# Shaping a nanobody against a HicB-like antitoxin

The target is a HicB-like antitoxin domain-containing protein from the Microgenomates group.

Target sequence: MKTSILRYNVIIRKENRTFIAYVPSLGISDFGKTLEEAKRHVREAITCHIEGLIKTATEVPPPDAEEYYISYAEIPVPAGIKFAF

Starting nanobody, numbered sequentially: QVQLQESGGGLVQAGGSLRLSCAASGTTSDIMRMGWYRQAPGKEREFVATIFSRGYINYADSVKGRFTISRDNAKNTVYLQMNSLKPEDTAVYYCAVQPFRGWRDLYWGQGTQVTVSS

A model of the two together, with the target as the first chain:
């Protein structure tokens, strides 16, 4: 049996004492009390999600690109602007 | 998609108690975390408490021992029991939630006013 490896990028941020993991290509989140726990939990969530898609013959989102960069931009604005929530 | 309804705010004397509630609707996903933030006049919004699935809880230091967060997963509802209230707890309290499945970090309520008089 031939297997393939699917890569989906995970963005993890620390919030207070908890790590929040998010998978942009799948819209899946999970958490952990350590970075490694968050990574493990979200990997399990991705696996469960993909297995469900396969079992229901639903299209699986393509894997993410191997080179992926995340950066930031700082934009000066007038003080006191209102944010959309 | 996710809609939040806060309730339970009001005016209370220092040393008193209030219980806030927030019901989430409009999602088919289990909710990963639910929490409370507050914003006093002229200040930035600050973290108060968050409860995660399976009961993991974080509190801001300023409220530890006085506030208790809890959730009812069947009702997708989060509660904040606020005891030993102080005038500095006066703020608009916002509910925020994040489901496990969704395309946004947090969904926010419109807020409920809590006023603590001395």
């Amino acid at each position: 049996m031939k297997t393939s490896i699917l890569r989906y990028n995970v963005i993890i941020r620390k919030e207070n004492r908890t790590f929040i993991a998010y998978v942009p290509s799948l819209g899946i989140s999970d958490f952990g009390k350590t970075l490694e726990e968050a990574k493990r939990h979200v990997r399990e969530a991705i696996t469960c999600h993909i297995e469900g898609l396969i079992k229901t013959a639903t299209e699986v989102p393509p894997p993410d690109a191997e080179e992926y960069y995340i950066s930031y931009a700082e934009i000066p604005v007038p003080a006191g602007i209102k944010f959309a929530f | 998609q996710v809609q939040l309804q806060e309730s339970g705010g009001g005016l209370v004397q220092a040393g008193g108690s209030l219980r806030l509630s927030c019901a989430a609707s409009g999602t088919t996903s289990d909710i990963m975390r639910m929490g409370w933030y507050r914003q006093a006049p002229g200040k930035e919004r600050e973290f108060v408490a968050t409860i995660f699935s399976r009961g993991y809880i974080n509190y801001a230091d300023s409220v530890k021992g006085r506030f208790t967060i809890s959730r009812d997963n069947a009702k997708n509802t989060v509660y904040l029991q606020m005891n030993s209230l102080k005038p500095e707890d006066t703020a608009v309290y916002y509910c925020a939630v994040q489901p496990f499945r969704g395309w946004r970090d947090l969904y926010w309520g419109q807020g409920t006013q809590v006023t603590v008089s001395s």

All structures and effects of sequence changes are computed rather than measured.

## Trial 1

What follows from replacing the binder's F with Y at position 52, F with K at 100 and D with N at 105?

The variant ranks worse than the template, the best design so far, which here is the starting nanobody. Neither has a reliable pose, so contacts cannot explain the difference.

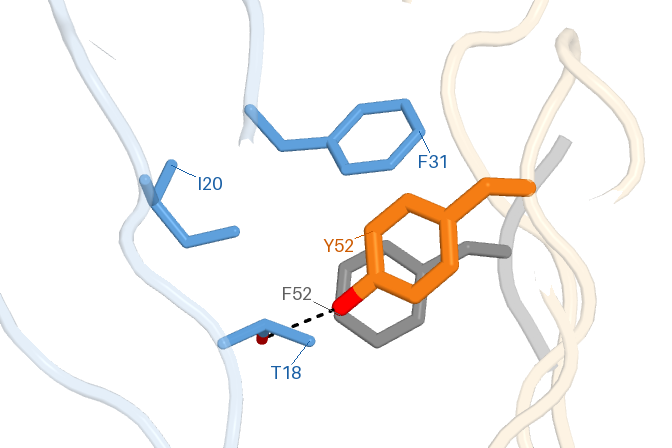
F to Y at position 52, with the old side chain gray, the new one orange and target T18, I20 and F31 blue. Only one of the repeated predictions is pictured each time, with dashes for its possible hydrogen bonds; the text follows the consensus of the predictions, so the two can differ.

## Trial 2

What about F to Y at position 52, Y to R at 56 and F to S at 100?

Predicted affinity is lower. Again, neither design is placed with enough certainty to suggest why.

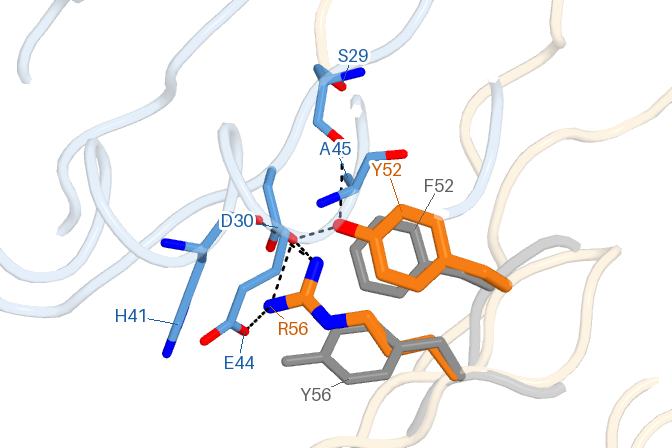
F to Y at position 52 and Y to R at 56 with target S29, D30, H41, E44 and A45, the old binder overlaid on the new pose.

## Trial 3

How do F to E at position 100, W to I at 103 and R to G at 104 fare?

This design is predicted to bind far more tightly and becomes the template. A credible pose emerges, with the binder's CDR3 loop against the target's strands. E100 forms a backbone-to-backbone hydrogen bond with target S29, I103 grazes target Y22, and the G104 backbone bonds to target R13.

Shedding bulk and a positive charge near target R13 may let the loop approach, though no single replacement can be credited.

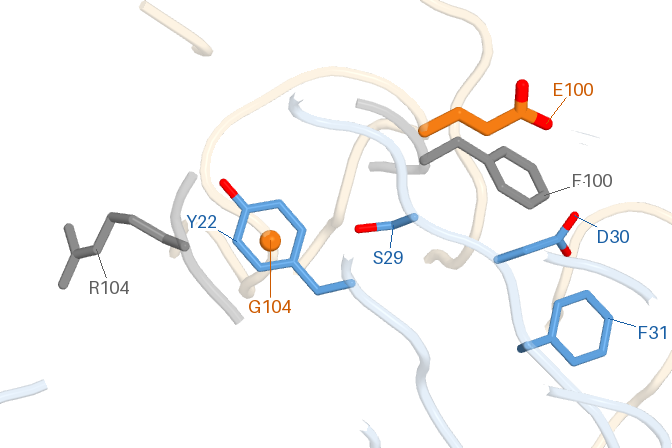
F to E at position 100 and R to G at 104, with target Y22, S29, D30 and F31.

## Trial 4

What comes of N to D at position 58, R to S at 101 and G to R at 104?

The variant ranks far worse, and its pose becomes uncertain. In the template, R101 lies against target I28 and hydrogen-bonds to target H49 and the backbone of L26 and G27. Serine is probably too short for that, while arginine at 104 may repel target R13.

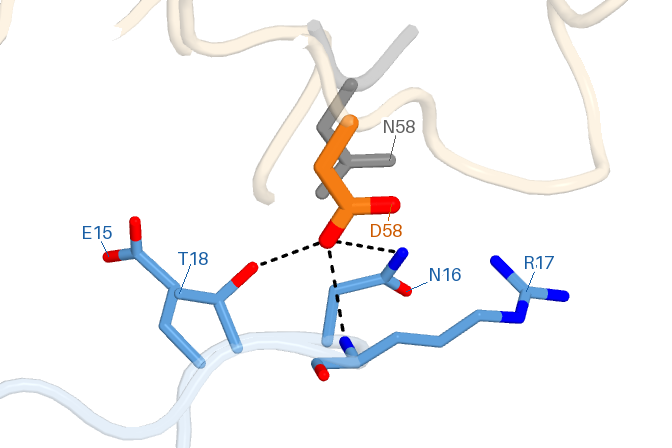
N to D at position 58, with target E15, N16, R17 and T18.

## Trial 5

Do R to E at position 33, R to H at 54 and I to F at 103 change the prediction?

Predicted affinity is much lower, with no dependable pose. The template's R33 and R54 form salt bridges with target E15 and D30, respectively. Both arginines go, and glutamate at 33 may be repelled by target E15.

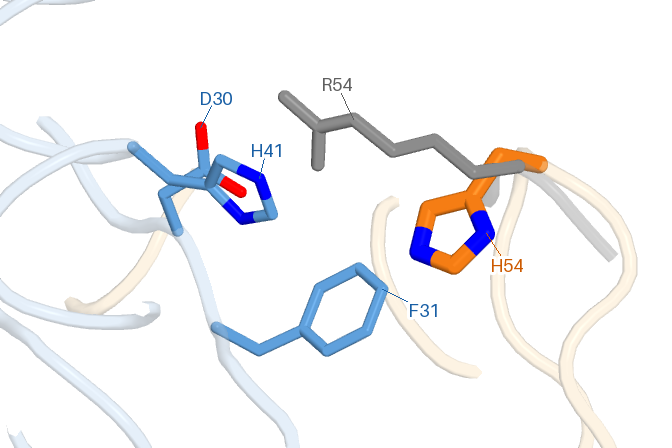
R to H at position 54, overlaid on the template's pose, with target D30, F31 and H41.

## Trial 6

What happens with F to Y at position 52, R to T at 101 and I to L at 103?

The calculation strongly disfavors them and cannot settle on a pose. Two replacements are conservative, so suspicion falls on losing the reach of binder R101 toward target I28 and H49.

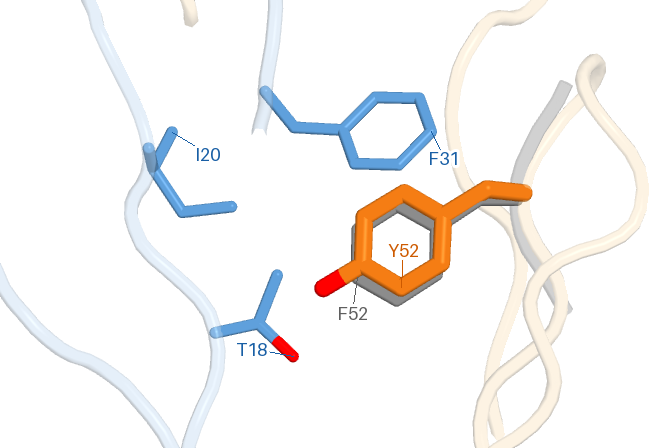
F to Y at position 52, overlaid on the template's pose, with target T18, I20 and F31.

## Trial 7

How does the binder take R to L at position 33, N to D at 58 and P to K at 99?

It is a far poorer predicted binder, with no clear placement. The salt bridge from R33 to target E15 is removed. P99 only brushes target S29, but its rigid ring may help shape CDR3.

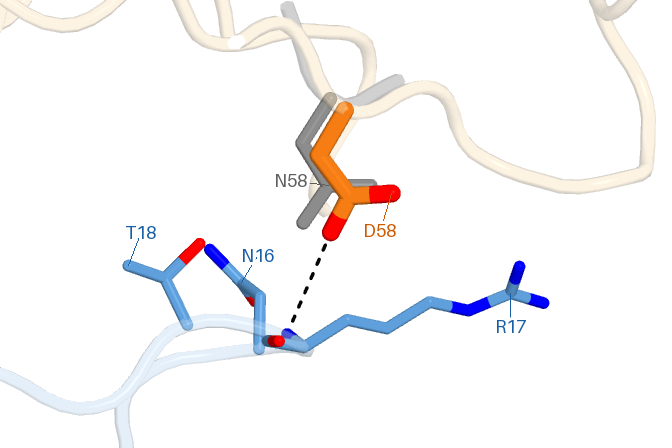
N to D at position 58, with target N16, R17 and T18.

## Trial 8

Where do M to N at position 32, S to P at 53 and N to G at 58 lead?

The design ranks far worse and loses its defined pose. The template's M32 nestles against target I20, S29, D30 and F31, a partly hydrophobic patch that probably suits short, polar asparagine less well. Proline and glycine could also disturb the binder's CDR2 loop.

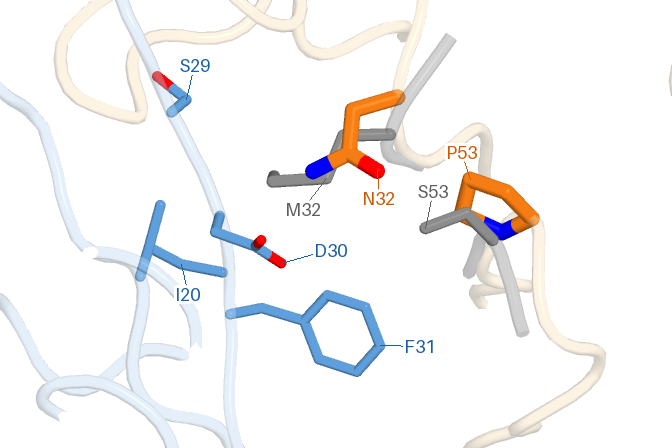
M to N at position 32 and S to P at 53, overlaid on the template's pose, with target I20, S29, D30 and F31.

## Trial 9

What is the effect of F to I at position 52, R to S at 54 and I to V at 103?

Binding is predicted to be much weaker, and the pose is unresolved. In the template, F52 covers target T18, I20 and F31, while R54 pairs with target D30 and rests on F31 and H41. Smaller side chains plausibly leave this surface poorly covered.

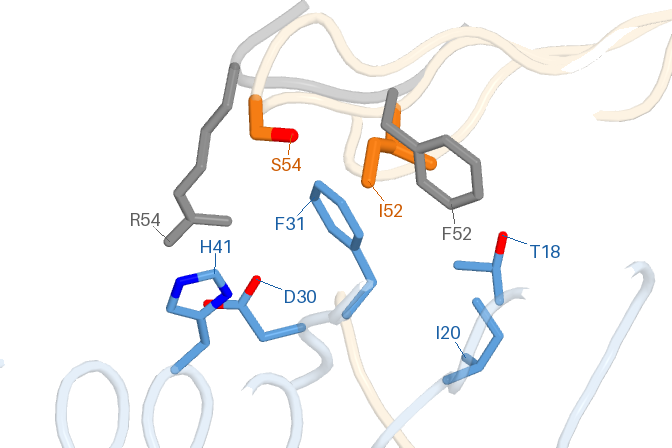
F to I at position 52 and R to S at 54, overlaid on the template's pose, with target T18, I20, D30, F31 and H41.

## Trial 10

What about F to Y at position 52, N to D at 58 and Y to D at 59?

This design ranks better and becomes the template. N58 bonds only to the backbone of target N16, whereas D58 hydrogen-bonds across target N16, R17 and T18 and forms a salt bridge with R17. Position 59, previously without a stable contact, bonds through its backbone to target N16 and R17. Y52 stays against target T18 and F31 but leaves I20.

The network around binder D58 may outweigh the contacts lost, although the same replacement does not rescue trials 4 and 7.

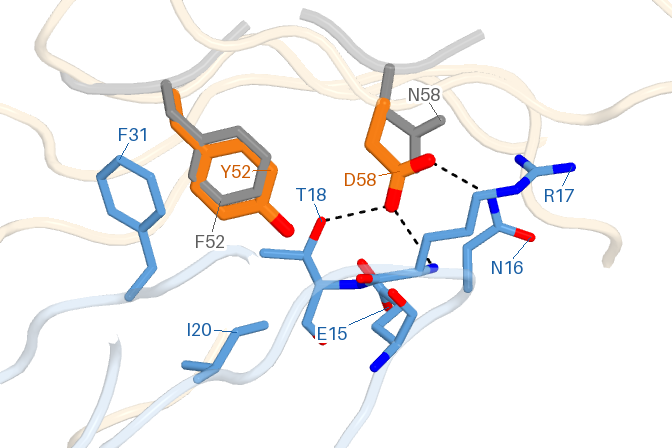
N to D at position 58 and F to Y at 52, with target E15, N16, R17, T18, I20 and F31.

## Trial 11

How do R to P at position 33, D to S at 59 and R to N at 101 fare?

They are strongly disfavored by the calculation, leaving no trustworthy pose. Proline cannot reproduce the salt bridge to target E15, and asparagine probably cannot span target I28 and H49 as R101 does.

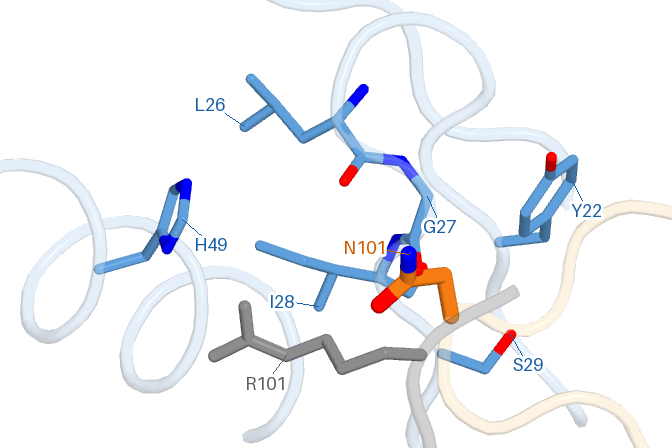
R to N at position 101, overlaid on the template's pose, with target Y22, L26, G27, I28, S29 and H49.

## Trial 12

What follows from M to T at position 32, G to F at 102 and G to D at 104?

Predicted affinity is far lower, and placement is uncertain. The template's glycines bond through their backbones, G102 to target Y22 and G27, and G104 to target R13. Side chains may obstruct that close approach, while threonine may cover target D30 and F31 less well than methionine.

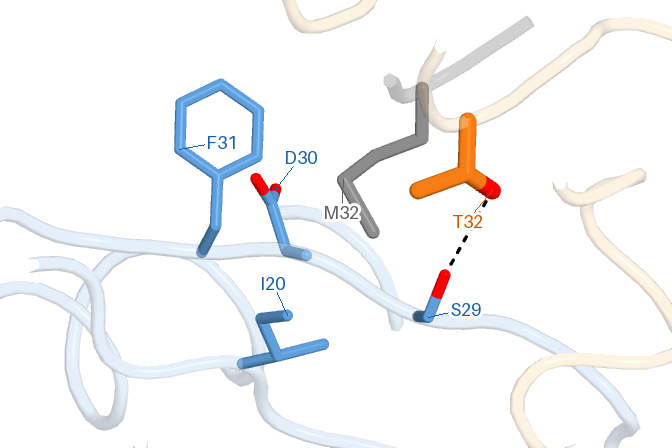
M to T at position 32, with target I20, S29, D30 and F31.

## Trial 13

What do R to L at position 33, Y to F at 52 and I to W at 103 bring?

The result is a far poorer predicted binder, though it keeps a defined pose. L33 gives up the salt bridge to target E15, and binder Y56 loses its hydrogen bond to target T18. Yet F52 regains target I20 and the W103 backbone bonds to target Y22, so the contacts do not fully explain so large a drop.

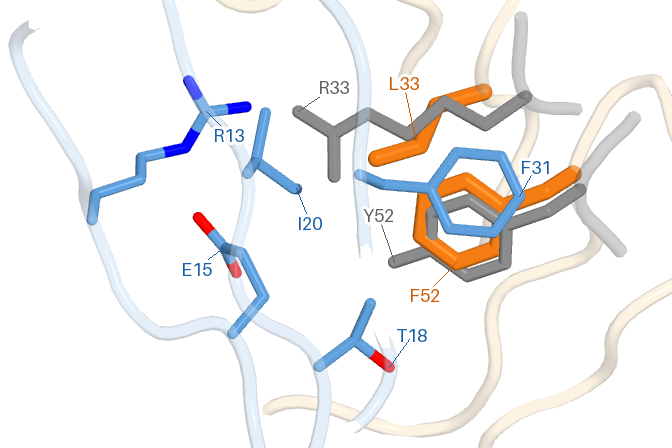
Y to F at position 52 and R to L at 33, with target R13, E15, T18, I20 and F31.

## Trial 14

What happens with R to L at position 33, E to Y at 100 and L to K at 106?

The design is predicted to bind more tightly and becomes the template. Y100 keeps the backbone bond to target S29 and adds packing against target D30, an acid it may suit better than glutamate does. L33 just touches target I20, giving up arginine's salt bridge to target E15. K106, at a previously unengaged position, now makes that bridge, though it too sits near the like-charged target R13.

This handover may explain why L33 is tolerated here, unlike in trials 7 and 13.

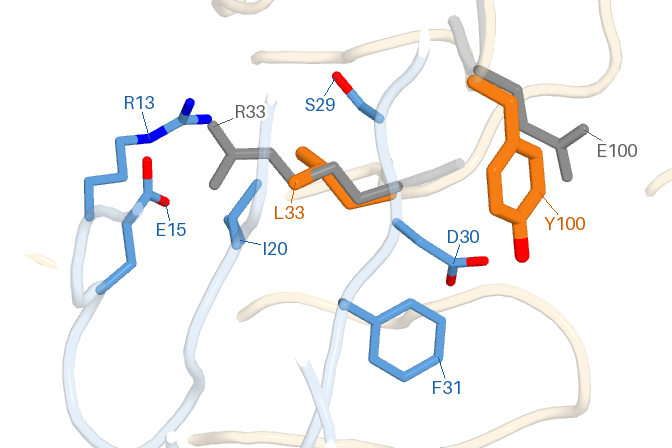
E to Y at position 100 and R to L at 33, with target R13, E15, I20, S29, D30 and F31.

## Trial 15

Where do L to I at position 33, S to P at 53 and Y to R at 56 lead?

The variant ranks far worse, without a convincing pose. The template's Y56 hydrogen-bonds to target T18 and lies against T18, F31 and K33. Arginine removes that ring and may repel target K33, while proline could strain CDR2.

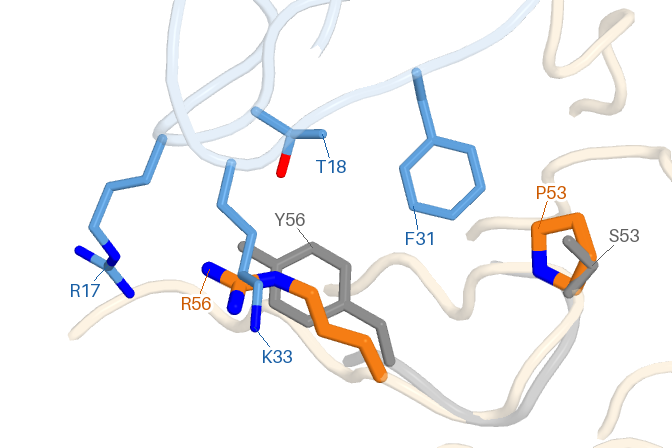
Y to R at position 56 and S to P at 53, overlaid on the template's pose, with target R17, T18, F31 and K33.

## Trial 16

How does the binder take L to W at position 33, G to L at 102 and K to H at 106?

It is predicted to bind far more weakly and cannot be placed reliably. Mostly neutral histidine is unlikely to keep the salt bridge to target E15. Leucine may disrupt the backbone bond from G102 to target G27, and tryptophan may crowd target I20.

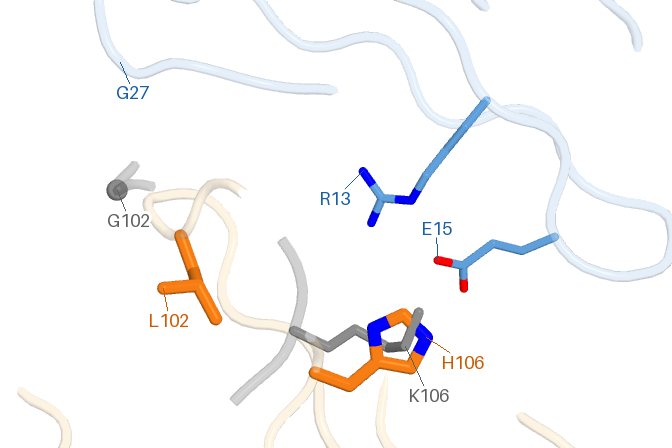
K to H at position 106 and G to L at 102, with target R13, E15 and G27.

## What this target wants

The best design comes from trial 14 and ranks far better than the start, with a confidently modelled interface. It carries forward L33, Y52, D58, D59, Y100, I103, G104 and K106.

Final sequence: QVQLQESGGGLVQAGGSLRLSCAASGTTSDIMLMGWYRQAPGKEREFVATIYSRGYIDDADSVKGRFTISRDNAKNTVYLQMNSLKPEDTAVYYCAVQPYRGIGDKYWGQGTQVTVSS

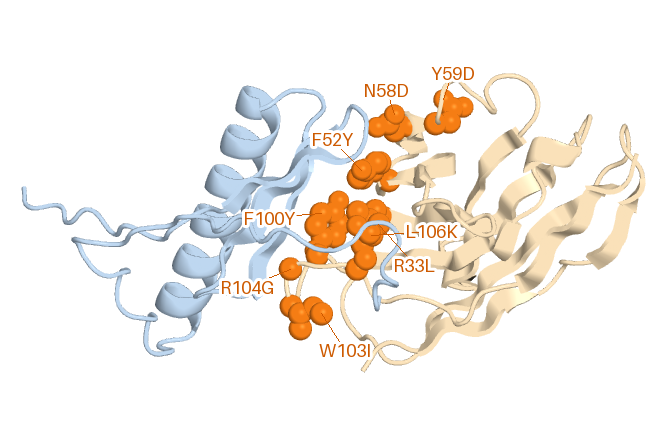
The final complex, with the target pale blue, the binder pale orange and side chains that differ from the start as orange spheres.

Because replacements always come in groups, preferences at single positions are inferences. The predictions favor a CDR3 whose backbone bonds to target R13, Y22, G27 and S29, with glycines at 102 and 104 and a long arginine at 101 reaching target I28 and H49.

They also favor methionine at 32 and aromatic rings at 52 and 56 around target F31, tyrosine at 100 against target D30, and aspartate at 58 facing target R17. Target E15 appears to want a positive partner, supplied from either 33 or 106.

The combinations to avoid, by these calculations, shorten binder M32 or R101, add side chains at 102 or 104, put proline at 53 or arginine at 56, or leave target E15 without its salt bridge.